Target, a YciI family protein from Acidobacteriaceae: MSSSSPKRPDVPRNLKPYFLCLLKKGPRWNITEGNEDLMPKYLAWLRSETEARRILFAGPVTDRGDIIGIAVLAADTADEASAIADANPGIESGHFLAELHPCFLPALDGVKVEY

Starting binder, a nanobody (VHH): QVQLVESGGGLVQAGGSLRLSCAVSGRFFSRLDSGWFRQAPGKEREFVATIDAVDGSTLYADSVKGRFTISRDTAKNMVFLQMNSLKIEDTALYYCAVGIPWFGIPFVSKATFDYWGQGTQVTVSS

Predicted structure:
Amino acid sequence: MSSSSPKRPDVPRNLKPYFLCLLKKGPRWNITEGNEDLMPKYLAWLRSETEARRILFAGPVTDRGDIIGIAVLAADTADEASAIADANPGIESGHFLAELHPCFLPALDGVKVEY
Amino acid sequence: QVQLVESGGGLVQAGGSLRLSCAVSGRFFSRLDSGWFRQAPGKEREFVATIDAVDGSTLYADSVKGRFTISRDTAKNMVFLQMNSLKIEDTALYYCAVGIPWFGIPFVSKATFDYWGQGTQVTVSS
């Protein structure tokens, strides 16, 4: 025990590294031809990544601005975060674009997504 | 939980009109996308119309464009479908649905709707 007294009671003690993914409108956002199966594919992909704990949670941002969603990724490096994001069917198709930001957040081990 | 109850279906002659109503429970209705789907016997449930929760924009199936109009009353938690110039092929069980407004039009699909009513039958006779 290196210290017996609190030094900063207002500082969270359980911050851990994650990546924040901002999902944004991609260059093909307005391309609607052949687009009818994108949402089922995206939602299935999201469930798969969430069950694998590579995505801890995600959801839409519903103000209809350029940021359309957020996700928190369990990745140690930018390359790992990019690999998760690049597998998104909407990023592969060019409809979405991911903007990745390293961040620290309280430990998310206990967050559960119900299916 | 969100509950939806459709009404207004019935028997109508081709060329006629019907107005479907859907009562939606819950105080979050204004935050949800609304839509109408239909299912004819032996067929898959198909998209008819949607109205976006955020900007009120609408999307229609090609088969109903110019004939059907979706609307809503957020003060009364109601969704409506005005159906004009009805055709025999419009005969189906009509479902009201609401869901999380994921990425909006053009990304609306059956998969983005979370809550469904039991349906109201529309039968168009010649």

Residues are numbered sequentially along each chain, not by an antibody scheme. The site is largely nonpolar, combining the target's helical residues L38, M39, P40, Y42, L43 and L46 with strand residues L23, G59, P60, I68 and F96. Target loops add R28, W29, N30, T32, E36, T62, R64 and H95. The nanobody meets this surface with its CDR2 and CDR3 loops.

The structures and outcomes here are all computational predictions, not measured results. Each mutant is built from and compared with the working design, the best so far.

## Tyrosine at 52

What does D52Y do in the binder's CDR2? The mutant ranks worse. D52 forms a salt bridge with the target's R64, whereas neutral, bulky tyrosine finds no lasting partner. Backbone hydrogen bonds from the binder's P101 and W102 to R64 also disappear, as does binder A111's contact with target P40.

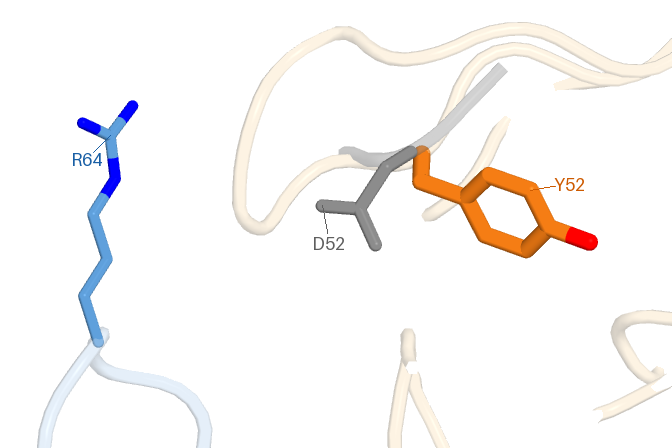
D52Y beside target R64, with the old side chain in gray, the new in orange and the target in blue. Each close-up shows one of several predicted models, with close polar atoms joined by dashes; the text goes by what most predictions agree on, which may be fewer bonds.

## Valine at 52

How does D52V compare? It scores below the working design. The same salt bridge, hydrogen bonds and P40 contact go, despite new packing elsewhere against the target's W29, D63 and R64. Since a small and a large replacement both cost something, the aspartate's charge probably matters, perhaps by positioning R64 for CDR3.

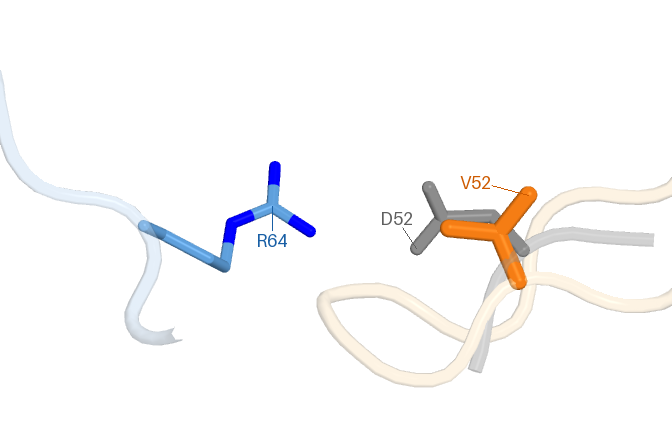
D52V beside target R64.

## Serine at 107

What follows from F107S in CDR3? The calculation strongly disfavors it. The binder's F107 rests against the target's W29, L38, M39, H95 and F96, and with serine no reliable complex is predicted. A small polar side chain presumably leaves this greasy patch uncovered.

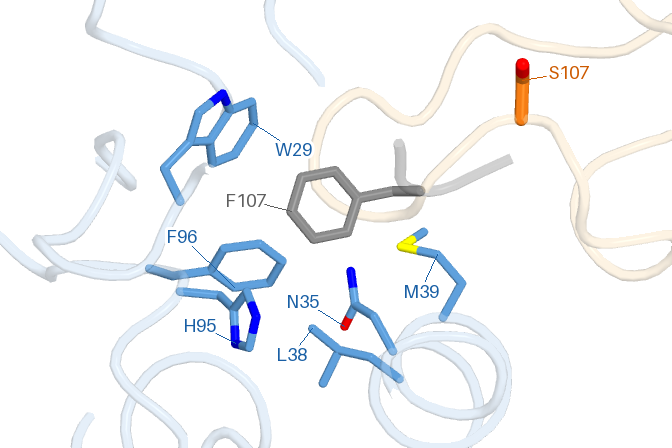
F107S laid onto the earlier pose, with target W29, L38, M39, H95 and F96.

## Positions 101, 103 and 109

How do P101T, F103L and S109Q fare together? They rank far worse, and the binder's placement becomes uncertain. Originally, P101 lies against the target's T62, F103 nestles among L23, W29, M39, Y42, P60, I68 and F96, and S109 only grazes M39 and P40. Losing a rigid proline or an aromatic ring could each hurt, but this mutant cannot separate the changes.

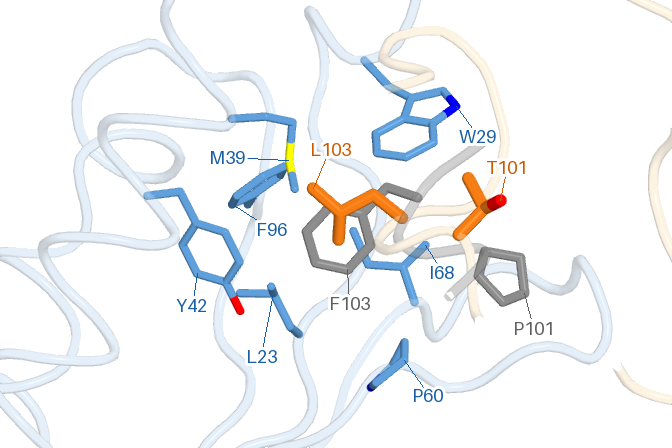
F103L and P101T, with target residues including L23, W29, Y42 and F96.

## Threonine at 54

What is the effect of V54T in CDR2? The ranking is essentially unchanged, so valine stays. V54 leans on the target's R64. Threonine, similar in shape, keeps that contact, touches D63 and hydrogen-bonds to the T62 backbone. The new bond may merely repay the cost of taking a hydroxyl out of water.

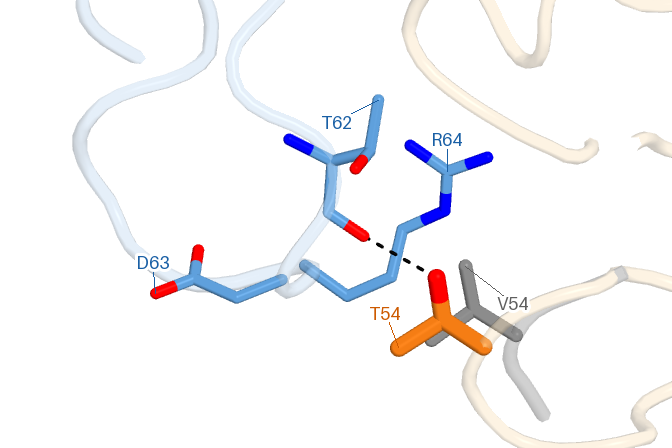
V54T with target T62, D63 and R64.

## Lysine at 107

Where does F107K land? It scores far below the working design. No dependable arrangement emerges to replace phenylalanine's packing around the target's W29, M39 and F96. Lysine is long, but its flexible, charged chain seems no better a substitute for a flat ring than serine.

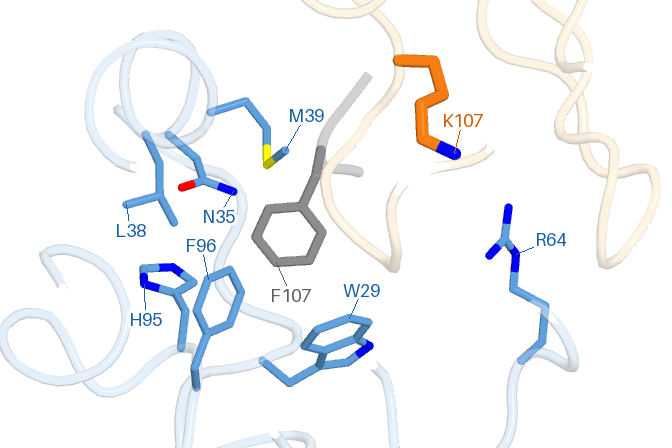
F107K laid onto the earlier pose, with target residues including W29, M39, R64 and F96.

## Positions 52, 54 and 111

What happens with D52Q, V54Q and A111F? The predicted effect is strongly negative, and the model cannot place the binder with confidence. The changes remove the charge paired with the target's R64, lengthen the neighbor resting on it, and put a ring where alanine meets target P40. The earlier mutants make D52Q a suspect, though its share is unknown.

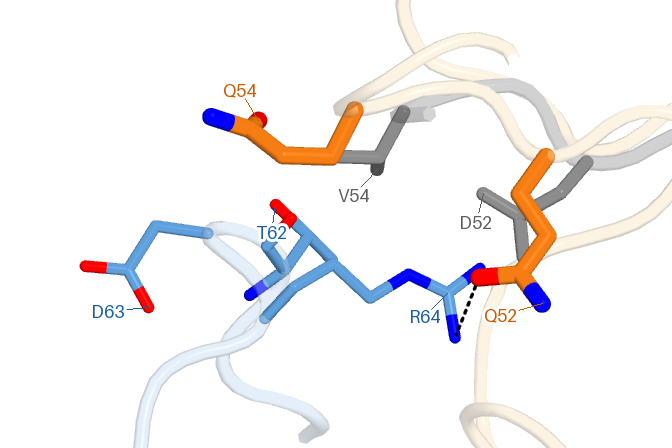
V54Q and D52Q with target T62, D63 and R64.

## Lysine at 101

What comes of P101K? It underperforms badly in silico, yielding no trustworthy pose. The binder's P101 sits against the target's T62, and its backbone hydrogen-bonds to R64. Lysine may loosen the loop, and it brings positive charge near that arginine.

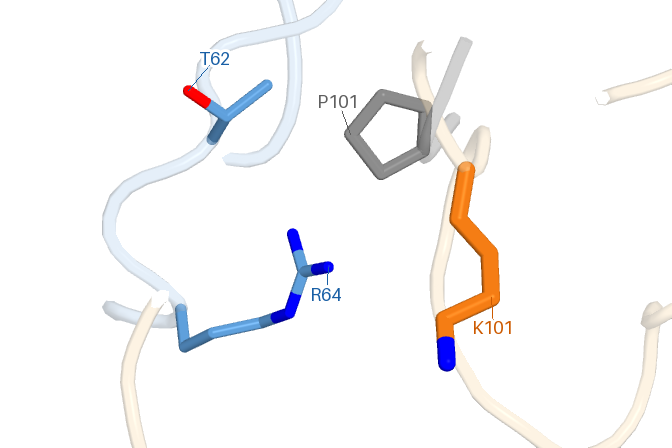
P101K with target T62 and R64.

## Tyrosine at 107

How is F107Y received? It ranks better and becomes the working design. Tyrosine keeps the packing on the target's W29, L38, M39 and F96, gives up H95, and adds a hydrogen bond to the W29 backbone. Unlike serine and lysine, it preserves the ring while offering a polar tip, which likely explains the gain.

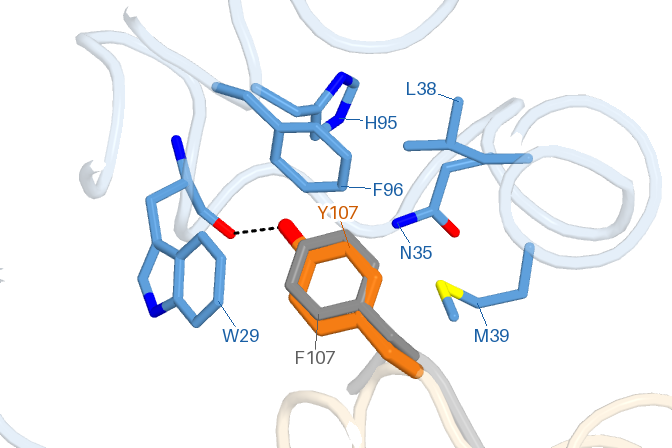
F107Y with target W29, L38, M39, H95 and F96.

## Proline at 53

What does A53P do in CDR2? It scores about level with the working design and is not kept. Alanine has no steady target contact, and proline just brushes the target's R64. The binder's P106 settles against target T32, without evident benefit.

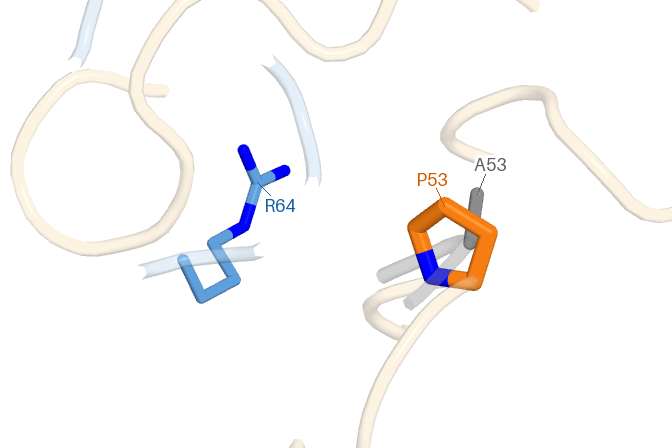
A53P beside target R64.

## Positions 100, 106 and 109

What do I100P, P106R and S109N do to CDR3? Together they outperform the working design in silico, and all are carried forward. R106 hydrogen-bonds to the target's N30 backbone and packs on T32, which proline scarcely reached. N109 bonds to the E36 backbone and rests on P40, where serine made only glancing contact. The binder's Y107 also gains T32.

In exchange, position 100 loses target P60, and binder W102 loses target L46. The new hydrogen bonds plausibly outweigh these losses, but no single change can take the credit.

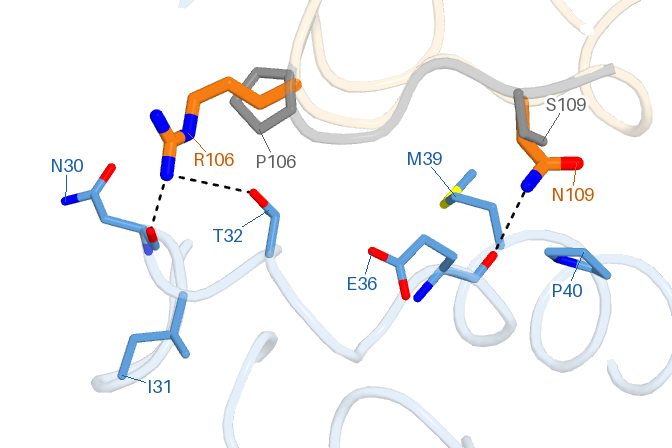
S109N and P106R, with target residues including N30, T32, E36 and P40.

## Positions 102, 104 and 107

How do W102F, G104D and Y107F rank? They fall far below the working design, with no convincing complex. The binder's W102 spans the target's M39, Y42, L43, G59 and P60, which a smaller ring may cover poorly. G104 lies at the fringe of target R64, and aspartate could strain the loop. Y107F removes the hydroxyl that presumably bonds to target W29. Phenylalanine served there in the starting design, so suspicion falls more on the other two changes, neither tested alone.

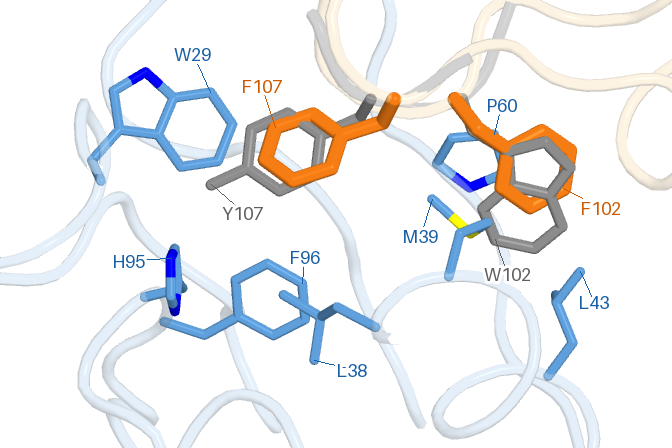
W102F and Y107F, with target residues including W29, M39, L43 and P60.

## Tyrosine at 111

What is the result of A111Y? It is heavily disfavored by the calculation. Tyrosine still touches the target's P40, as alanine does, but the binder's N109 loses both E36 and P40, and its T112 loses M39. The larger side chain appears to push this stretch of CDR3 off the target helix.

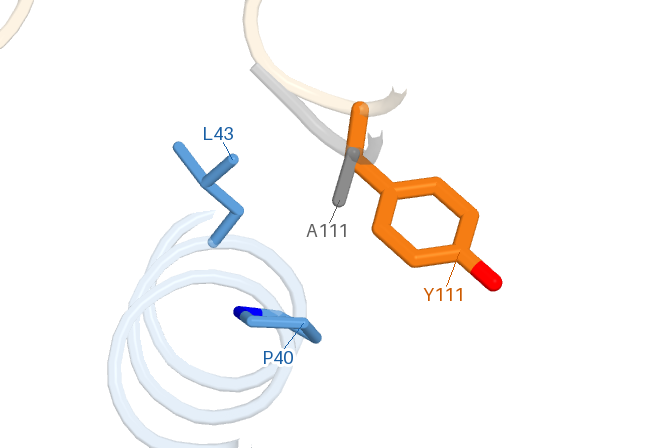
A111Y with target P40 and L43.

## Leucine at 103

How does F103L fare by itself? The mutant ranks far worse, and its position on the target is unresolved. Leucine is hydrophobic too, but probably cannot fill the space phenylalanine occupies among the target's L23, W29, Y42, I68 and F96. This change could account for the earlier triple mutant containing it, although that had a different background.

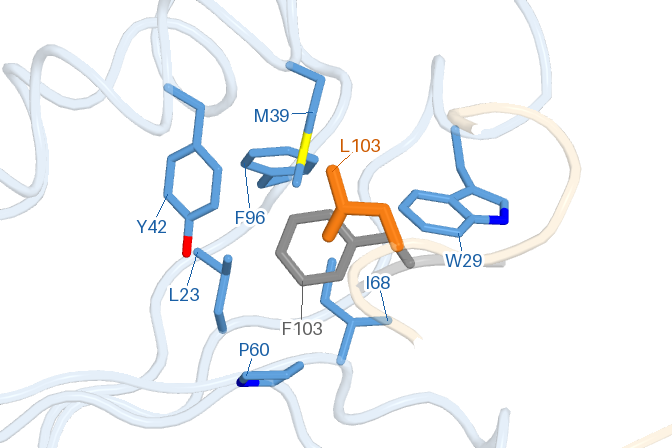
F103L with target L23, W29, M39, Y42, P60, I68 and F96.

## Alanine at 114

What does D114A do near the end of CDR3? The predicted effect is positive, and the change is kept. Neither aspartate nor alanine holds any steady contact with the target, so the contacts do not explain the gain. An effect on loop shape or overall charge is possible.

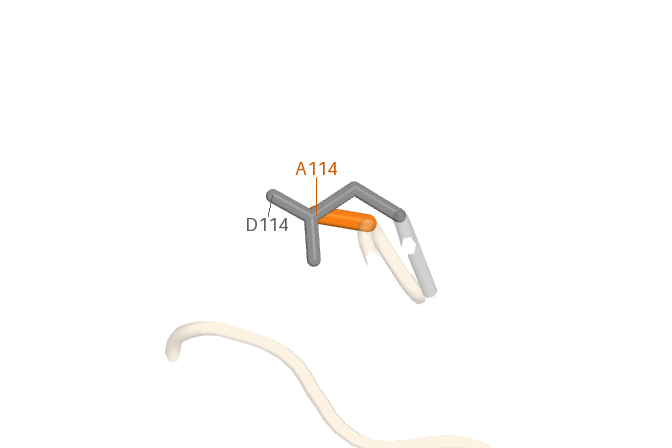
D114A, with no target residue close enough to be drawn.

## What this target asks of a binder

The best design carries I100P, P106R, F107Y, S109N and D114A. It ranks far better than the start, and its interface is predicted with confidence.

Final sequence: QVQLVESGGGLVQAGGSLRLSCAVSGRFFSRLDSGWFRQAPGKEREFVATIDAVDGSTLYADSVKGRFTISRDTAKNMVFLQMNSLKIEDTALYYCAVGPPWFGIRYVNKATFAYWGQGTQVTVSS

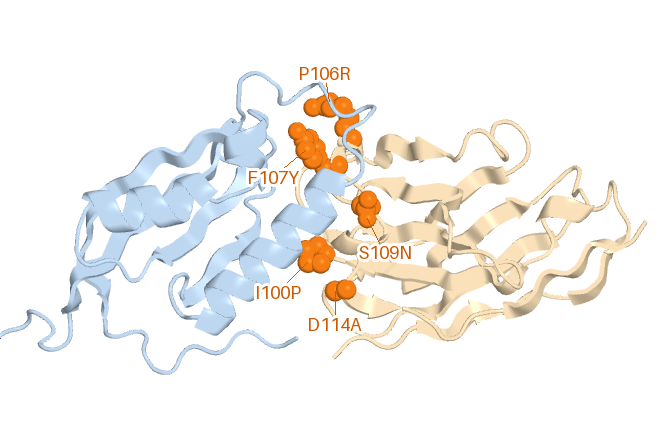
The final complex, with the target in pale blue, the binder in pale orange and the changed side chains as orange spheres.

The predictions favor an aromatic core in the binder's CDR3. F103 fills the pocket lined by the target's L23, Y42, I68 and F96, while Y107 covers W29 and M39 and bonds to the W29 backbone. W102 lies across the target's Y42, L43 and P60, though its importance is never isolated.

Around that core, they favor binder D52 opposite target R64, P101 against T62, and a small residue at 111 facing P40. Binder position 54 accepts valine or threonine, and 53 alanine or proline. R106 and N109, bonding to the target's N30 and E36, are supported only as a group with P100. A114 is favored for reasons that remain unclear.

The changes to avoid, on these predictions, are removing the charge at binder position 52, putting lysine at 101, trading the ring at 103 or 107 for a nonaromatic side chain, and adding bulk at 111.